# Reshaping a minibinder against a calcineurin-like phosphoesterase

The starting design is a 70-residue minibinder that meets its target mainly through three strands and their loops. The target is a calcineurin-like phosphoesterase domain-containing protein from Hyphomicrobiales, possibly just one domain of it.

Target: MSFTRKWYTADLHLGHHGILRHCAATRPFDAVEDMDAAIVRRINDRVERDDILYVIGDFALSGDVEYIRHLFHEMHGRKILVLGNHDLDNKGRVSKTVRGLPWDQPPVHALETTDEGCRIYLHHYACRTWPAAHHGGYHLFGHSHGDLAPLGRSRDVGIDCADTHFAPLTFSEIKESLDV

Starting binder: SLKDMSVEEKSEYAEKEYEVFEIIKDNDGDYIVLFARKDNPHDSIVLEVDGEKMKIDSPEEAYLAWGESQ

The binder's first strand reaches from target G18, R21 and H22 to L61 and G63. Binder D26, D28 and D30 form salt bridges with target K96, while the third strand runs along target H86, D89 and N90. All structures and outcomes here are computed, not measured.

## N27R

Problem: What happens when a loop asparagine becomes arginine?

Solution: N27R is predicted to impair binding severely. Binder N27 hydrogen-bonds to target D64 and pairs backbones with G63. The variant has no reliable pose, perhaps because arginine is too long for this arrangement.

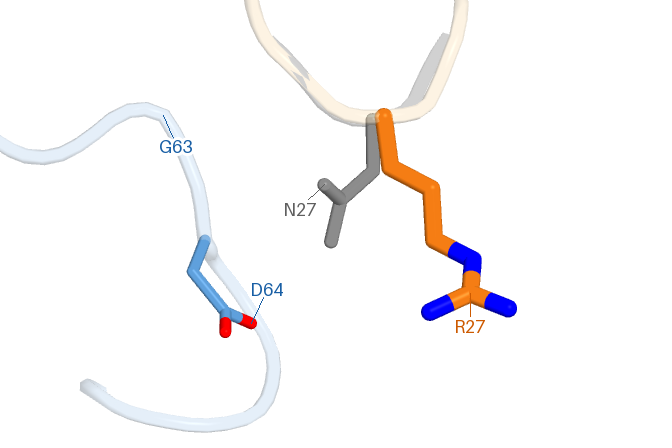
N27R overlaid on the earlier pose near target G63 and D64, with the old side chain gray, the new orange and target residues blue. The close-ups each come from a single predicted structure, whose polar contacts are dashed; the text follows the consensus of the predictions, so the two can differ.

## E22S, V46Q, E48Y

Problem: How do these three strand swaps fare?

Solution: The predicted effect is strongly negative, leaving the binder's placement uncertain. Serine may fall short of target H16 and G18, which binder E22 hydrogen-bonds, while glutamine puts a polar group where valine touches target H86.

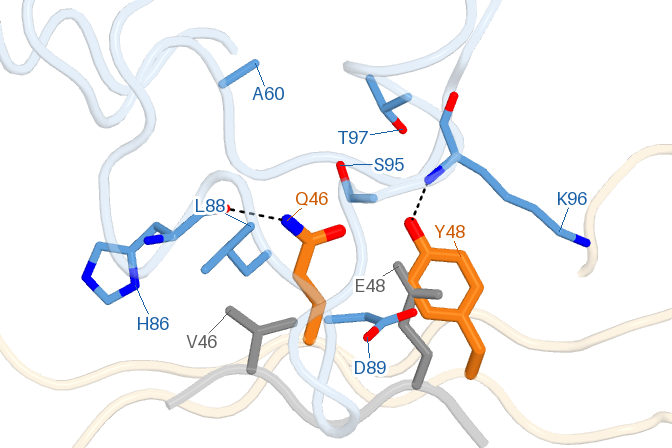
V46Q and E48Y near target H86, D89 and K96.

## F21Y, I24R, S69G

Problem: What follows from a more polar first strand and a glycine in the second helix?

Solution: Predicted binding is greatly reduced, with no dependable complex. Arginine may suit target L61 less than nonpolar isoleucine does, and glycine lacks the hydroxyl that bonds to target N90.

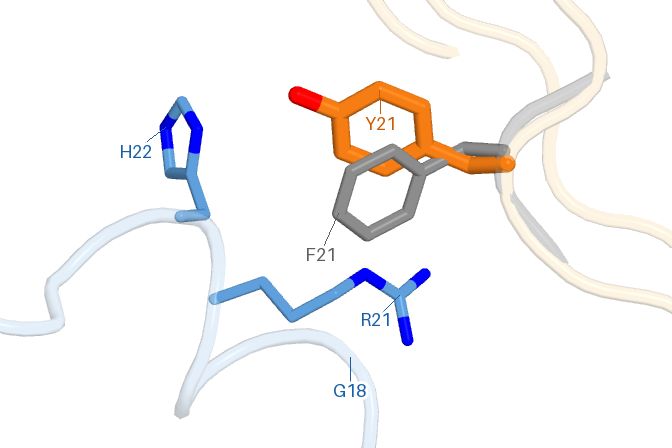
F21Y overlaid on the earlier pose near target G18, R21 and H22.

## E8D, Y18P, E19D, L34D

Problem: What do three aspartates and a proline do?

Solution: They are computed to be highly unfavorable, and the pose is unresolved. Of the original residues, only L34 steadily touches the target, at H86. Losing that packing may matter, as may proline's tendency to disrupt a strand.

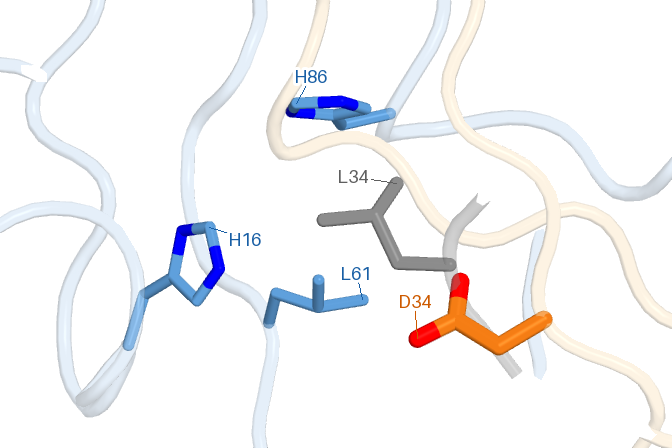
L34D overlaid on the earlier pose near target H16, L61 and H86.

## E22T, D28E, I32Y, H42Y

Problem: How does the binder take two tyrosines alongside swaps at two acids?

Solution: The modelled interface deteriorates sharply and no clear pose emerges. Binder H42 hydrogen-bonds from its loop to target H22 and D147, a geometry that the larger tyrosine probably cannot copy. The other swaps may contribute.

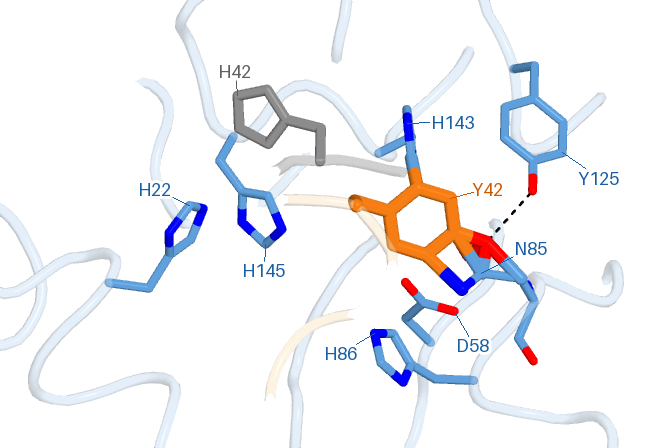
H42Y near target H22, H143 and H145.

## I24V, D28H, D30N, I32V

Problem: What if two isoleucines shrink and two aspartates are replaced?

Solution: The predicted effect is heavily negative, with no trustworthy placement. Shorter side chains may loosen packing around target L61, while two acids that pair with target K96 disappear together.

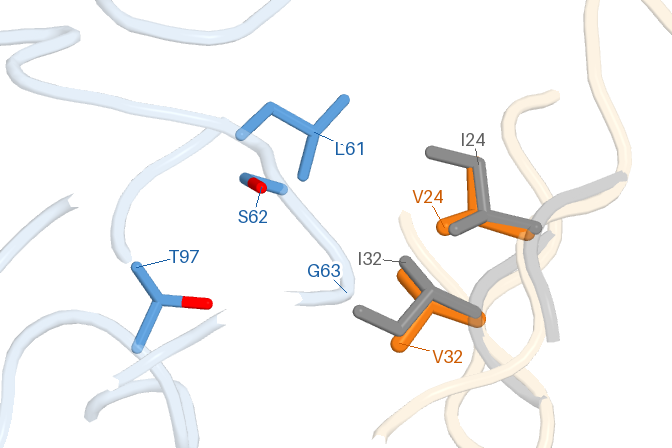
I24V and I32V overlaid on the earlier pose near target L61, S62 and G63.

## D28L, D30S, E48F

Problem: What comes of removing three negative charges?

Solution: Predicted binding is much reduced, and the new contacts are uncertain. Binder E48 sits near the like-charged target D89, but also bonds to the backbone of target K96. Any relief of repulsion seems outweighed, possibly by the combined losses around K96.

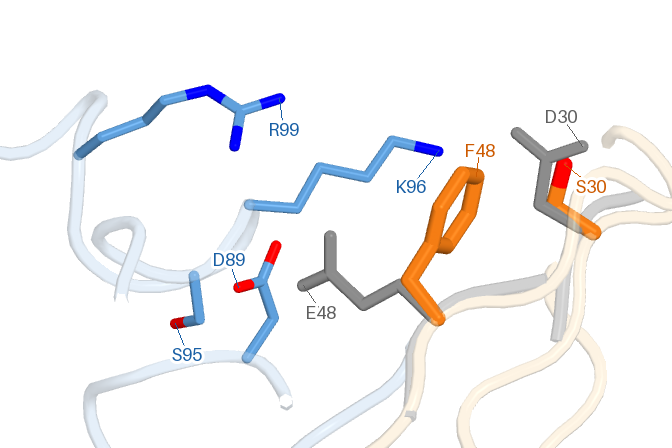
E48F and D30S overlaid on the earlier pose near target D89 and K96.

## E19V, L34E, V46I

Problem: How does this variant, with a swap in each strand, compare?

Solution: It is predicted to improve binding and becomes the best design so far. Where binder L34 rested against target H86, E34 hydrogen-bonds to both H16 and H86. Glutamate's extra reach may help it more than the aspartate tried earlier, though neither swap comes alone.

Binder I46 keeps valine's contacts and also reaches target L61, while position 19 still has no steady contact. Binder F21 stops packing against target R21, and backbone bonds to target H143 and N85 are lost.

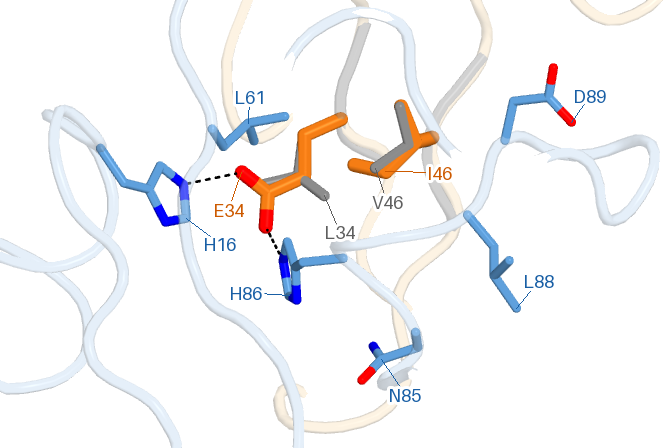
V46I and L34E near target H16, L61 and H86.

## F21L, E34A, L47Q

Problem: What happens when two strand residues shrink and another turns polar?

Solution: The variant is computed to be very unfavorable and lacks a credible pose. Alanine cannot hydrogen-bond to target H16 and H86, and leucine may cover target G18 and H22 less well than phenylalanine's ring.

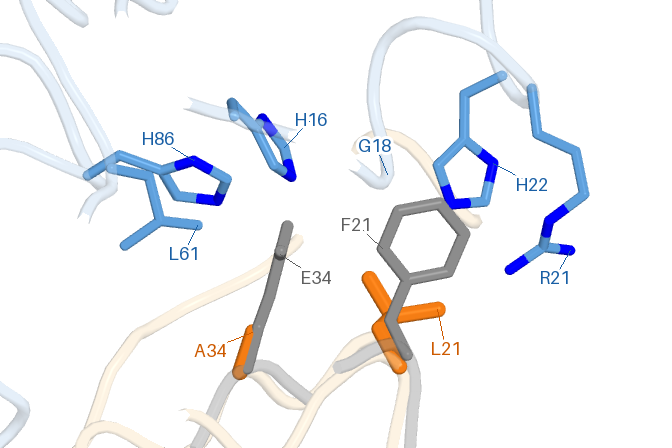
F21L and E34A near target H16, G18, H22 and H86.

## I32N

Problem: Does one polar swap in the second strand matter?

Solution: I32N is predicted to impair binding greatly, leaving no settled pose. Binder I32 only brushes target L61, S62, G63 and T97, so contacts explain little. Its branched, nonpolar side chain may support the binder's own sheet.

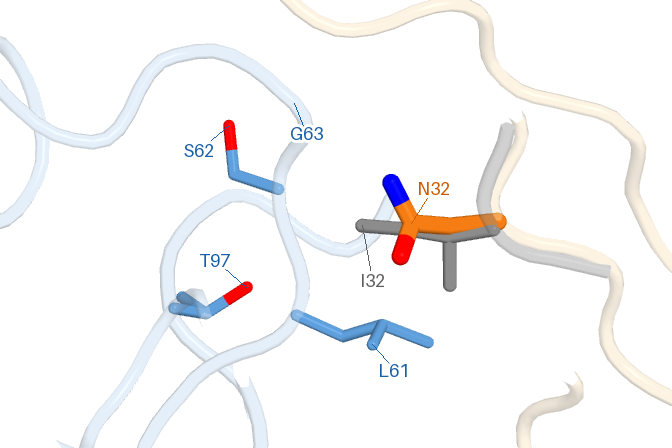
I32N overlaid on the earlier pose near target L61, S62, G63 and T97.

## E22Q, D26G, E48Q

Problem: How do two amides and a glycine compare with three acids?

Solution: The modelled interface deteriorates markedly, beyond reliable placement. Glycine forfeits binder D26's salt bridge to target K96 and may loosen the strand. Glutamines may also accept backbone hydrogen bonds from target G18 and K96 less well.

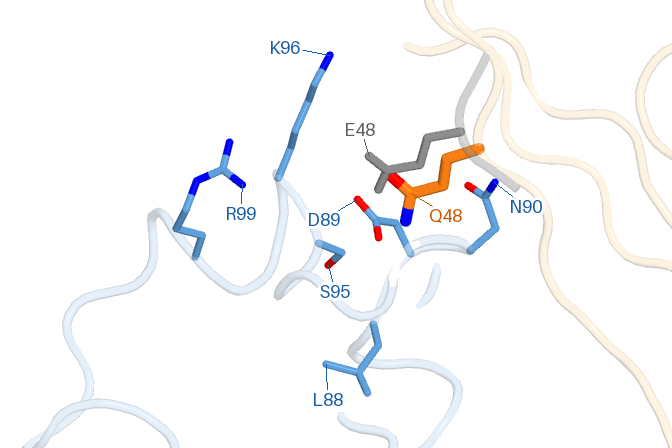
E48Q near target D89, S95 and K96.

## E22N, I46T, E48R

Problem: What does a charge reversal do alongside two shorter side chains?

Solution: Predicted binding is sharply reduced and the pose is doubtful. Arginine could attract target D89 but repel target K96, and threonine offers target L61 and H86 less nonpolar surface than isoleucine.

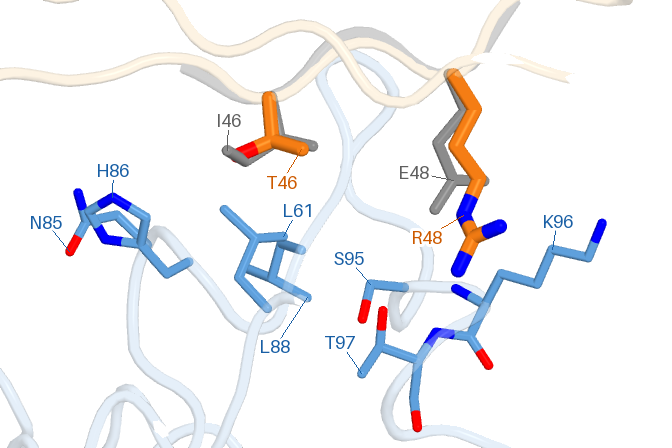
E48R and I46T overlaid on the earlier pose near target L61, H86 and K96.

## F21Y, I24A, D28G, L47N

Problem: What results from changing three nonpolar residues and a loop acid?

Solution: The predicted effect is strongly negative, without a convincing complex. Alanine probably falls short of target L61, and glycine gives up a salt bridge to target K96. Tyrosine's share is again unknown.

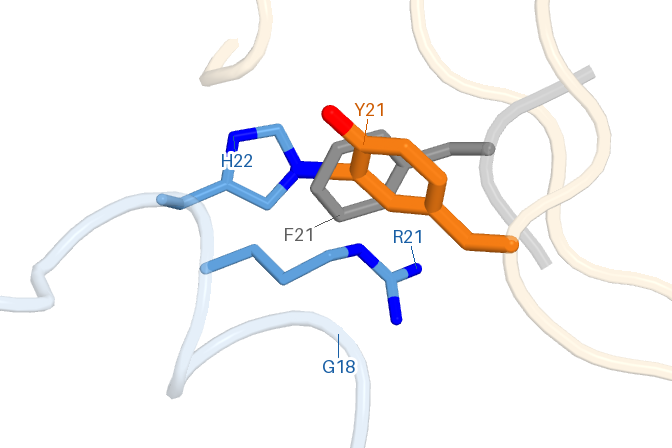
F21Y near target G18, R21 and H22.

## E22D, N27G, I32M

Problem: How do two conservative swaps and a loop glycine fare?

Solution: They are computed to be highly unfavorable, with placement unclear. Aspartate may miss the backbone of target G18, glycine has no side chain for target D64, and methionine loses isoleucine's strand-friendly branching.

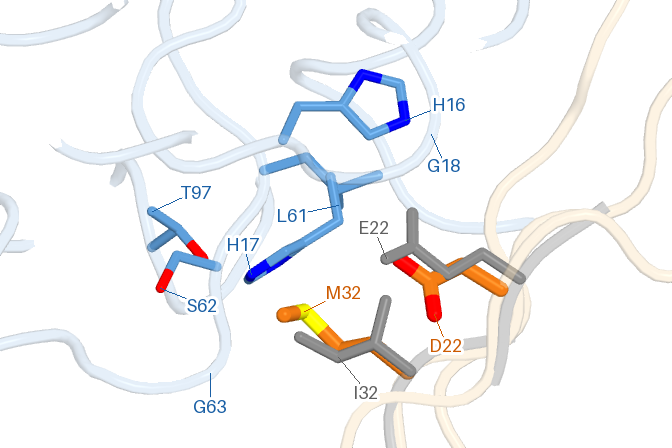
I32M and E22D near target G18, L61 and G63.

## A36Q

Problem: What if a second-strand alanine grows into glutamine?

Solution: Predicted binding is improved, and A36Q is carried forward. Alanine has no steady target contact, whereas glutamine grazes target H22. The benefit may be indirect: binder F21 regains packing against target R21, and binder H42 touches target S144 and bonds to its backbone. Binder S69 loses a backbone bond to target K91.

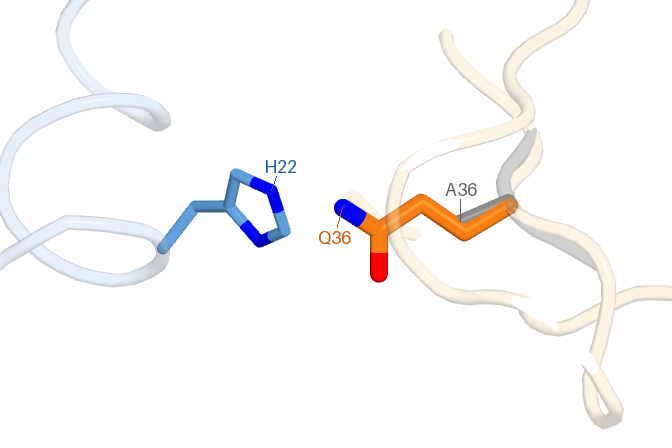
A36Q near target H22.

## D30G, L47F, D57E, S69M

Problem: What happens when two acids change and two other residues grow?

Solution: The modelled interface improves, and all four swaps are kept. Binder F47 lies against target N90, which leucine only skimmed. At position 69, a side-chain bond to target N90 gives way to a backbone bond to target K91, and binder Q70 now bonds to N90.

Binder N27 and E48 gain packing against target D64 and S95, respectively, while position 57 remains without steady contact. D30's salt bridge to target K96 disappears, so it seems dispensable here.

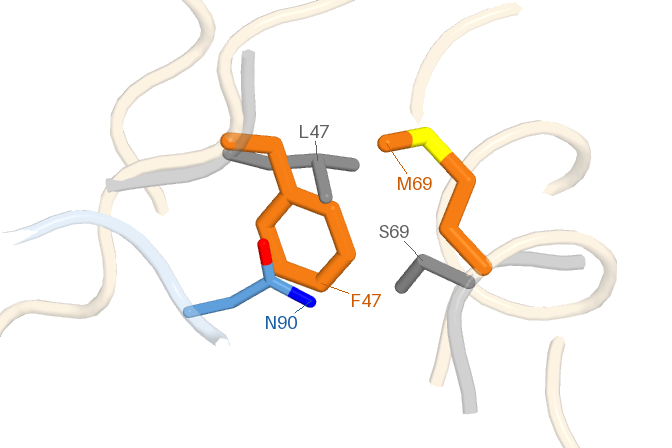
S69M and L47F near target N90.

## E34L, I46V, M69D

Problem: How do two reversions combine with an acid in the second helix?

Solution: The predicted effect is negative, so the best design so far stands. Binder D69 bonds to target N90 and forms a salt bridge with K91, but binder F47 and Q70 lose their hold on N90. Binder V46 still reaches target L61, while L34 cannot hydrogen-bond to target H16 and H86. The losses apparently outweigh the gains.

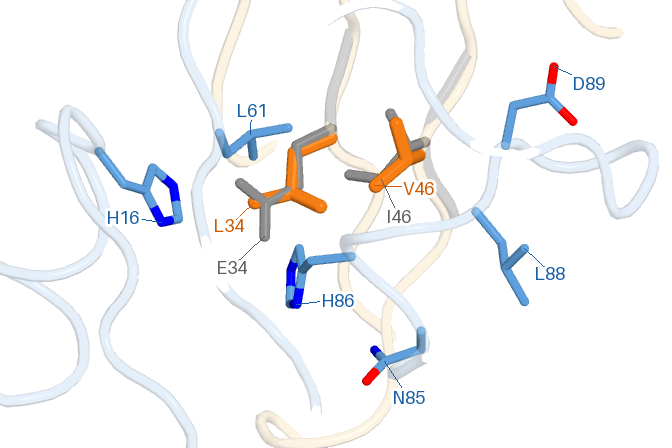
I46V and E34L near target H16, L61 and H86.

## F21E, E22N, H42S

Problem: What follows when two rings and an acid are replaced?

Solution: The variant is predicted to impair binding severely. Binder E21 gains a salt bridge to target R21 but loses phenylalanine's packing, and N22 drops the bond to target G18. Binder S42 makes only glancing contacts, probably being too small to link target H22, S144 and D147 as histidine does.

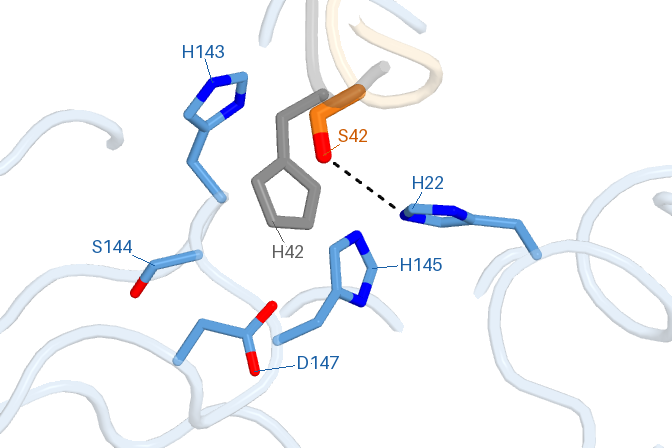
H42S near target H22, S144, H145 and D147.

## The resulting design

The best design overall carries E19V, D30G, L34E, A36Q, V46I, L47F, D57E and S69M. Its interface is confidently modelled, and predicted binding is greatly improved over the start.

Final binder: SLKDMSVEEKSEYAEKEYVVFEIIKDNDGGYIVEFQRKDNPHDSIIFEVDGEKMKIESPEEAYLAWGEMQ

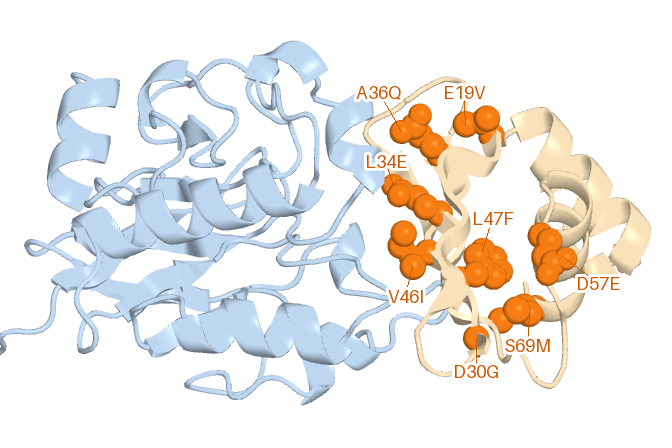
The final complex, with the target pale blue, the binder pale orange and changed side chains as orange spheres.

## What this target wants

The predictions favor polar partners for the target's histidines: binder E34 for target H16 and H86, and binder H42 among target H22, H143 and H145. They favor nonpolar bulk elsewhere, with binder F21 against target G18 and R21, binder I24, I32 and I46 around target L61, and binder F47 against target N90. Binder D26, D28 and E48 engage target K96, and binder N27 holds target G63 and D64.

Among single swaps, the predictions favor glutamine at 36 and disfavor arginine at 27 and asparagine at 32. Grouped swaps suggest, less firmly, avoiding small or polar residues around target L61, replacements of binder E22 or H42, and removal of several acids near target K96 at once.